# Fitting a nanobody to the helices and strand edge of BolA

How can one binder satisfy greasy side chains, positive charges and exposed backbone all at once? That is the problem at this site on BolA, a DNA-binding transcriptional regulator from Moritella. Its helices mix hydrophobic and basic residues, while a neighbouring strand offers hydrogen bonds that demand precise geometry.

Target sequence: MSLGNDIKQQLLASFDIQHLDVICDSHKHNVPPGTEIHFSVVIVTAEFEGKMLIARHRMVNTALVAQFEAGIHALSIHAYTPEQWAKKNDQDQKVPTSPDCLG

Starting nanobody: QVQLVETGGGLVQPGGSLRLSCTASGFTFSDGYMYWVRQAPGKGLEWLSEIDFEDGFISYADSVKGRFTISRDNAKNTLYLQMNSLQPDDTAVYFCAKVDSYTIYRGRLDEYWGQGTQVTVSS

Here is the predicted structure of the unmutated complex.
């Protein structure tokens, strides 16, 4: 049972998601001393249509309040509509690494 | 050390144009995203336009689509808002804001604001 899986399950429960990646990346960053948990999220939902990025980020932050209390120190959020995601990238080419920085 | 400064406001007649500038210092300008908001007298903040520096996506509020254009000059660390076809309802203090990364630390998203520049549209 990982915090990364908890993040994933909470986001799936909070949004009607078309694509979701949750990546533990603390070991891939030059994190300050005392920072133990760093995650990145790519989240794609039509619920972001008509919303500016600050609003999308607040929606994700609000959805994950319990996970922040449970141990997330930093969360990088990449929030797209399905149309934006289609323009940006072929998402099936990105393979997340296994989480190994759970605290 | 970190600072956003808006310039370019002023008095303009209805139908006129202005270009606002927002100059950033103390940031890596091309990280994160920036946006324009305004506050008309006696009203709350209204988000107008944003640019995402990572992906290049731009969005506009319906109230300003087709009249306002956001753009940037990375060499000058400056964000612009070109405002055309101005009407009295566009009278407001205009602010730029920056979020310098996509990262939320301890449940808080850090954003920075300029001091604002007054735009007055009056015949």
């Amino acid at each position: 049972m990982s915090l990364g899986n908890d993040i994933k399950q909470q986001l799936l429960a909070s949004f009607d998601i078309q694509h979701l990646d949750v990546i533990c990346d603390s070991h891939k960053h030059n994190v300050p001393p005392g920072t133990e948990i760093h995650f990145s999220v790519v989240i794609v939902t039509a619920e972001f249509e008509g919303k500016m990025l600050i609003a999308r980020h607040r929606m994700v932050n609000t959805a994950l309040v319990a996970q922040f209390e449970a141990g997330i120190h930093a969360l990088s959020i990449h929030a797209y509509t399905p149309e934006q995601w289609a323009k940006k990238n072929d998402q099936d080419q990105k393979v997340p690494t296994s989480p190994d920085c759970l605290g | 050390q970190v600072q956003l400064v808006e310039t370019g406001g002023g008095l303009v007649q209805p139908g006129g144009s202005l270009r606002l500038s927002c100059t950033a210092s103390g940031f890596t300008f091309s990280d994160g995203y920036m946006y324009w908001v305004r506050q008309a007298p006696g009203k709350g903040l209204e988000w107008l336009s944003e640019i995402d520096f990572e992906d290049g996506f731009i969005s506009y509020a319906d109230s300003v689509k087709g009249r306002f254009t956001i753009s940037r000059d990375n060499a000058k660390n400056t964000l612009y808002l070109q405002m055309n076809s101005l009407q009295p309802d566009d009278t407001a203090v205009y602010f730029c804001a920056k979020v310098d990364s996509y990262t939320i630390y301890r449940g808080r998203l850090d954003e920075y604001w300029g001091q604002g520049t007054q735009v007055t549209v009056s015949s």

Every structure and shift in binding described here is computed, and none is measured. Residues are numbered sequentially along each chain, without an antibody numbering scheme.

At the start, the nanobody's CDR1 rests against the target helix bearing Leu53, Ile54 and His57. CDR2 extends to target Tyr80 and Lys88, and CDR3 pairs with the target backbone between His73 and Ile77. Each design alters the parent, meaning the best design so far.

## I104W

What happens when an isoleucine in CDR3 becomes a bulky tryptophan?

Prediction: The modelled interface is about as good as before, and the parent stays. Ile104 touches target Asn61, Phe68 and Ile77. Tryptophan leaves Phe68 but reaches target Ile54 and Arg58 and hydrogen-bonds to His57. Meanwhile, binder Tyr33 and Asp55 lose hydrogen bonds, so gains and losses may cancel.

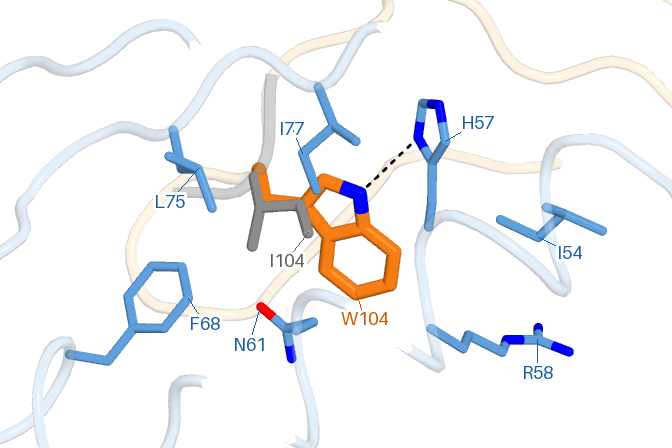
I104W, with the old side chain gray, the new one orange, and target Ile54, His57, Arg58, Asn61, Phe68 and Ile77 blue. Only one of the repeated predictions is pictured each time, with dashes for its possible hydrogen bonds; the discussion ignores those that don't recur across predictions.

## D55E

Does it matter if an acidic side chain in CDR2 grows by one carbon?

Prediction: The modelled interface improves, and this design becomes the parent. Like aspartate, glutamate hydrogen-bonds to target Tyr80 and forms a salt bridge with Lys88. Its longer reach may let the nanobody settle differently: binder Tyr102 gains contact with target Leu53 and Ile77, although binder Trp47, Glu54 and Leu109 give up contacts.

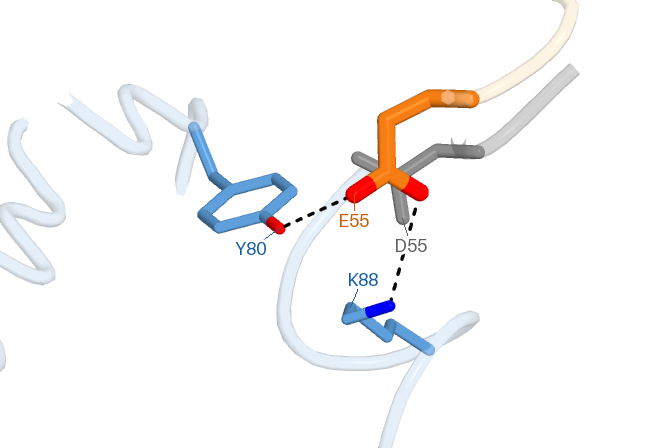
D55E beside target Tyr80 and Lys88.

## Y33W

How does a larger aromatic ring fare in CDR1?

Prediction: This design is far less likely to bind, by the model. Tyr33 lies against target Leu53, Ile54 and His57 and hydrogen-bonds to the histidine. With tryptophan, no reliable complex emerges. Either the added bulk or the missing hydroxyl could be responsible.

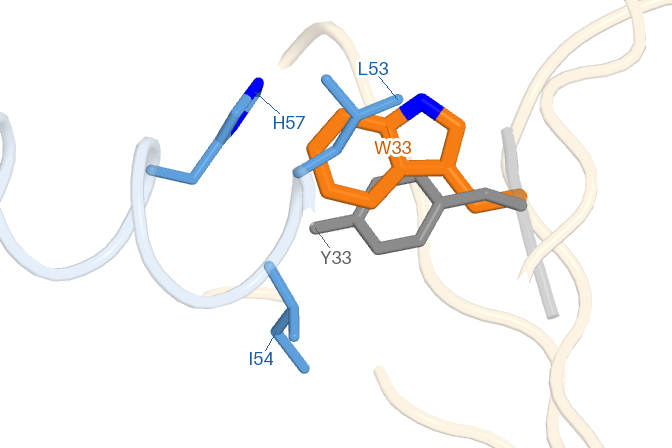
Y33W with target Leu53, Ile54 and His57.

## Y33F

And if the same tyrosine loses only its hydroxyl?

Prediction: The change is expected to hurt badly, and again the nanobody cannot be placed with confidence. Phenylalanine keeps the ring but cannot hydrogen-bond to target His57. Both replacements lack the hydroxyl, which suggests that this group helps anchor CDR1.

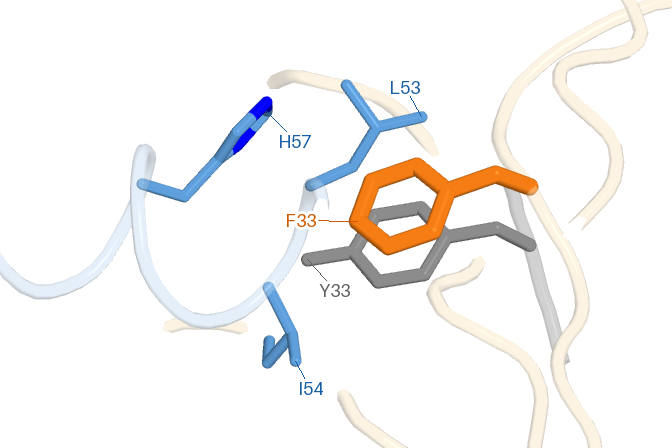
Y33F next to target Leu53, Ile54 and His57.

## V99W

What does tryptophan do in place of a valine at the base of CDR3?

Prediction: The modelled interface deteriorates sharply. Val99 only grazes target Ile54, yet the variant has no dependable bound arrangement. A light contact need not mean spare room, and the indole may crowd the helix or the nanobody's own loops.

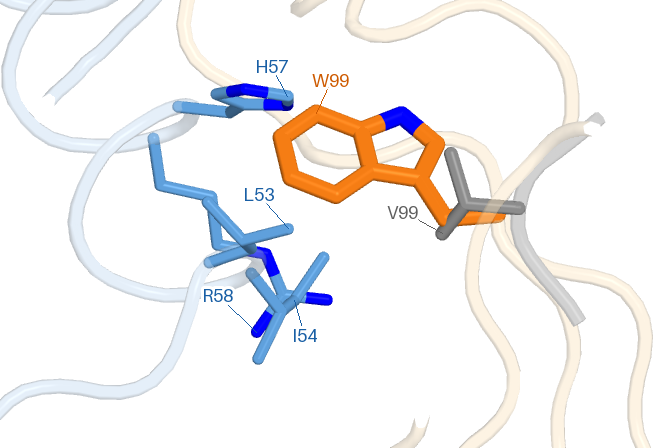
V99W overlaid on the parent's pose, with target Leu53, Ile54, His57 and Arg58.

## I104L

Suppose binder residue 104 keeps its size and only moves its branch point?

Prediction: The change is expected to help, and it joins D55E in the parent. Leucine touches the same target residues, Asn61, Phe68 and Ile77, and keeps the backbone hydrogen bond to Leu75. These contacts do not explain the gain, though leucine's shape may fit with less strain.

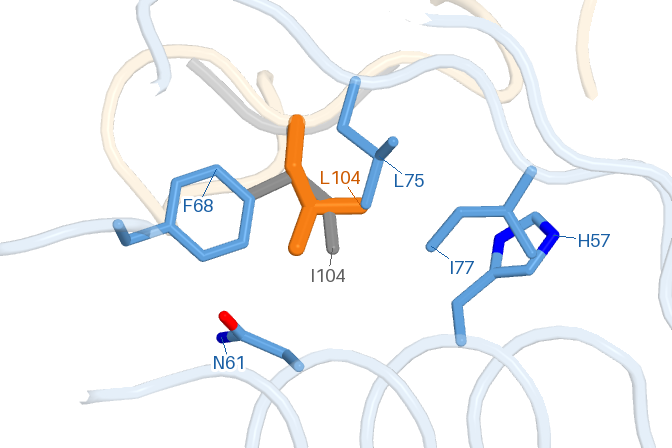
I104L among target His57, Asn61, Phe68, Leu75 and Ile77.

## E111W

What follows from trading a charge for an aromatic ring late in CDR3?

Prediction: By the model, binding becomes much less likely. Glu111 forms a salt bridge with target Arg58, whereas tryptophan leans on target Ile54. Binder Tyr33 also loses its hold on Ile54 and His57, so the cost may combine lost charge pairing with a disturbed CDR1.

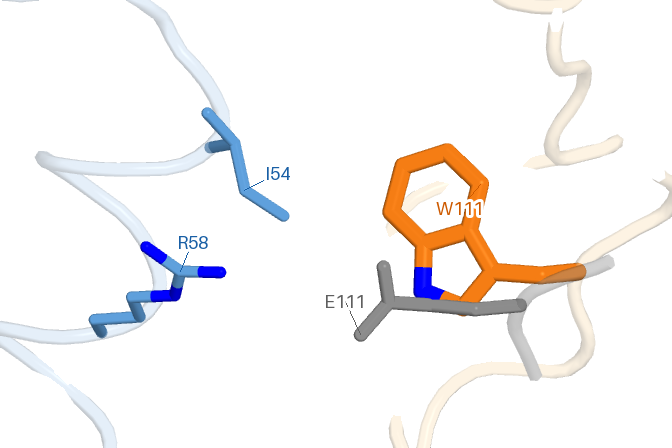
E111W near target Ile54 and Arg58.

## G107I

How does CDR3 respond when a glycine acquires a branched side chain?

Prediction: The modelled interface deteriorates greatly. Gly107 hydrogen-bonds through its backbone to target Asn61, and with isoleucine no trustworthy complex forms. Branching close to the backbone may forbid a turn that glycine makes easily.

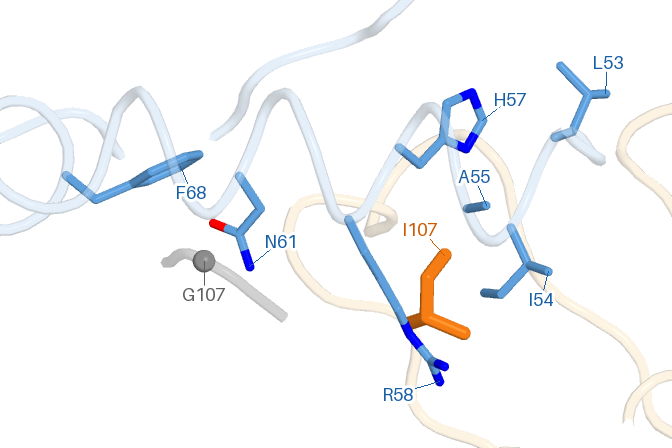
G107I superimposed on the parent's pose, with target residues including Ile54, His57, Arg58 and Asn61.

## G107Y

What about a flat ring with a polar tip at that position?

Prediction: Tyrosine is expected to hurt severely. The nanobody's placement becomes uncertain, so the fate of the bond to target Asn61 cannot be read. Tyrosine has no beta branch, which suggests that the difficulty goes beyond branching.

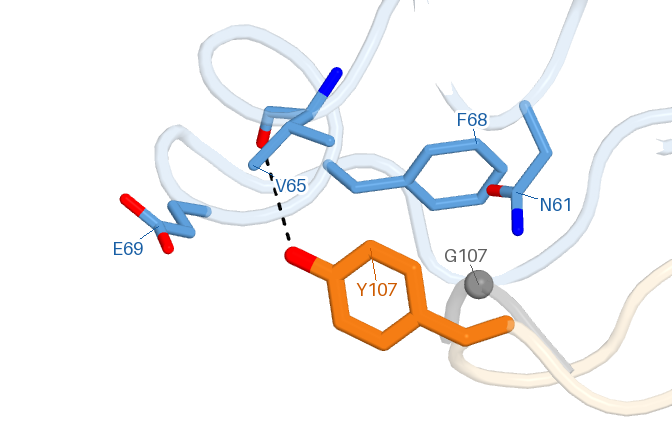
G107Y with target Asn61, Val65, Phe68 and Glu69.

## R106E

What does reversing a charge in CDR3 do?

Prediction: The model makes this design far less likely to bind. Like arginine, glutamate hydrogen-bonds to target His73, backbone pairing included, and it even adds packing there. The contacts leave the loss unexplained, although longer-range electrostatics could contribute.

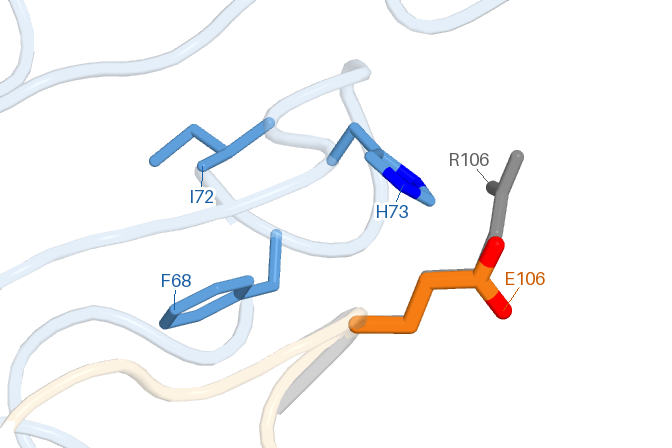
R106E beside target Phe68, Ile72 and His73.

## G107K

How does a flexible, charged lysine compare with binder Gly107?

Prediction: The modelled interface deteriorates steeply, and no credible arrangement replaces the one in which glycine meets target Asn61. Branched, aromatic and flexible side chains all fare alike, so the loop probably needs glycine's small size or backbone freedom.

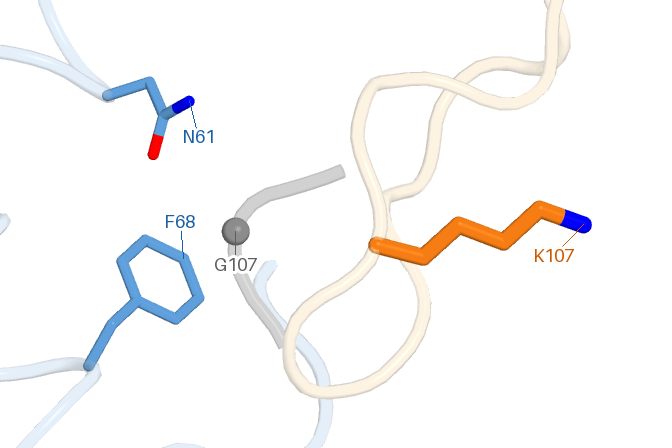
G107K laid over the parent's pose, with target Asn61 and Phe68.

## Y102E

What if an aromatic residue in CDR3 turns acidic?

Prediction: This change is expected to hurt a great deal. Tyr102 spans the target's helix and strand, touching Leu53, His57, Ile77 and His78. Glutamate keeps the backbone bond to Ile77 but packs only against His57. The broad ring apparently supplies coverage that a carboxylate cannot.

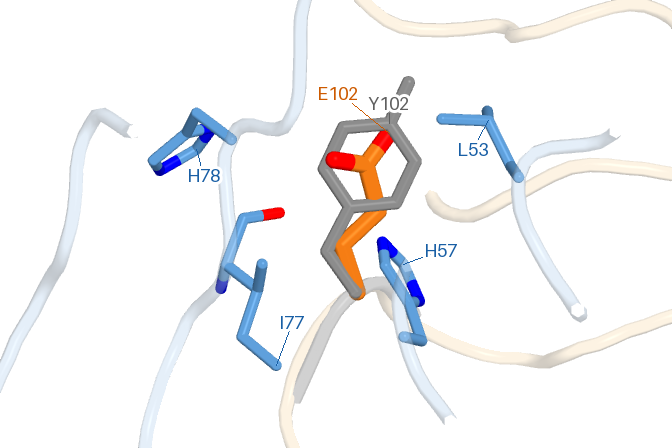
Y102E among target Leu53, His57, Ile77 and His78.

## S59V

How does hydrophobic valine compare with a serine in CDR2?

Prediction: Binding is much less likely, by the model. Both residues touch target Met52, but binder Glu55 loses its hydrogen bond to target Tyr80, and binder Tyr102 its packing against target Ile77. In this parent, the cost seems to arise away from the change itself.

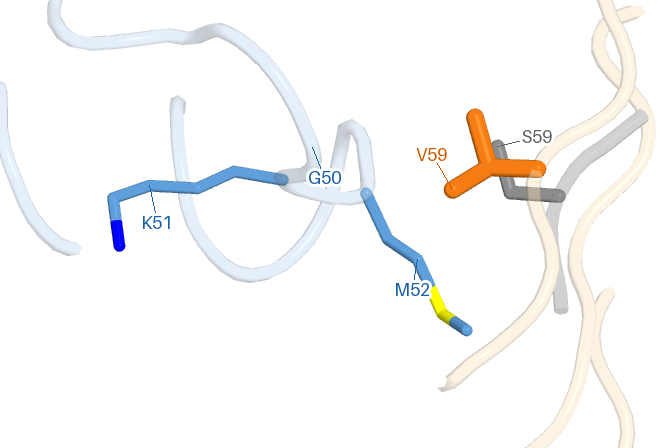
S59V near target Gly50, Lys51 and Met52.

## D100L

What comes of replacing an aspartate with leucine early in CDR3?

Prediction: The modelled interface improves, and the parent now carries D55E/D100L/I104L. Neither residue touches the target consistently, so contacts offer no explanation. Leucine might favor the loop's bound shape or remove an awkwardly placed charge.

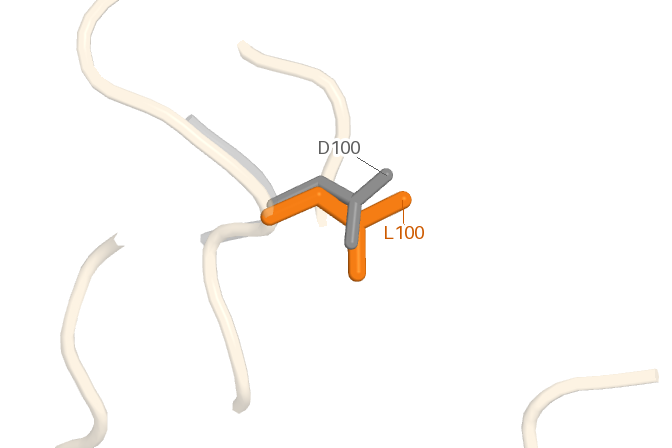
D100L, with no target residue close enough to draw.

## S59V revisited

What does the same valine do now that the parent has Leu100?

Prediction: The design is about as likely to bind, by the model, and valine is not adopted. It still touches target Met52, while binder Trp47 gains packing with Met52 and binder Glu55 with target Lys88. The earlier losses do not recur, suggesting that this change's effect depends on the surrounding sequence.

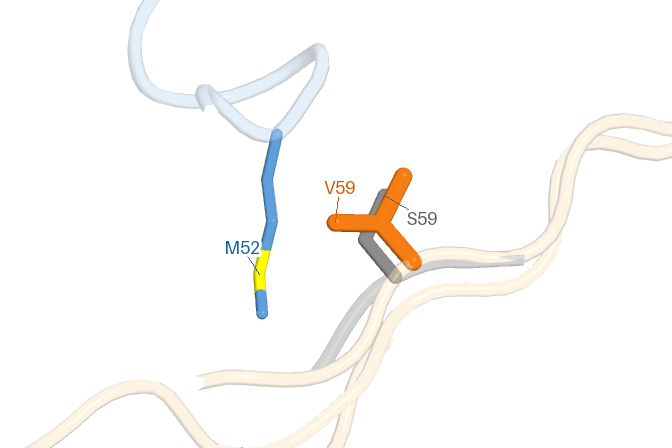
S59V beside target Met52.

## Y35L

What happens when CDR1 exchanges a tyrosine for leucine?

Prediction: The modelled interface holds roughly steady, and the parent keeps Tyr35. Either side chain rests against target Ile54, so hydrophobic contact may be enough here.

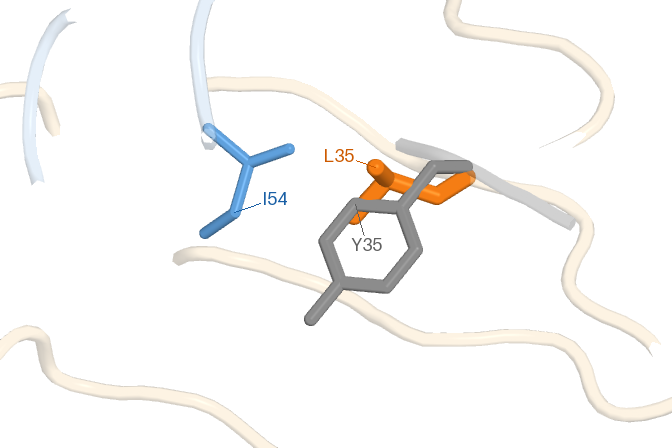
Y35L next to target Ile54.

## The resulting nanobody

The best design overall is D55E/D100L/I104L. Its interface is confidently predicted, and by the model it is far more likely to bind than the starting nanobody.

Final sequence: QVQLVETGGGLVQPGGSLRLSCTASGFTFSDGYMYWVRQAPGKGLEWLSEIDFEEGFISYADSVKGRFTISRDNAKNTLYLQMNSLQPDDTAVYFCAKVLSYTLYRGRLDEYWGQGTQVTVSS

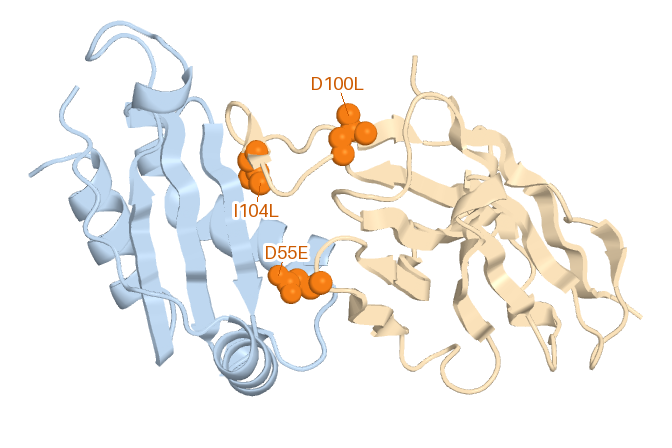
The final complex, with BolA pale blue, the nanobody pale orange, and the D55E/D100L/I104L side chains as orange spheres.

## What does BolA want from a binder?

The predictions favor a CDR3 that pairs with the backbone of target His73, Leu75 and Ile77. Along that loop, they favor a broad ring at Tyr102, leucine at 104 against target Phe68, arginine over glutamate at 106, and glycine at 107 beside target Asn61. Leucine is preferred to aspartate at binder position 100, despite having no lasting target contact.

Elsewhere on the binder, they favor Tyr33 with its hydroxyl for target His57, and Glu55 for target Tyr80 and Lys88. Binder position 35 accepts tyrosine or leucine, and serine is the safer choice at 59. Glu111 is preferred to tryptophan, although its salt bridge is absent from the final model.

The changes to avoid, by these predictions, are tryptophan at binder positions 33, 99 or 111, phenylalanine at 33, glutamate at 102 or 106, and bulky side chains at 107. Where the nanobody meets BolA, the predicted gains come from small adjustments of reach and shape that preserve the existing chemistry.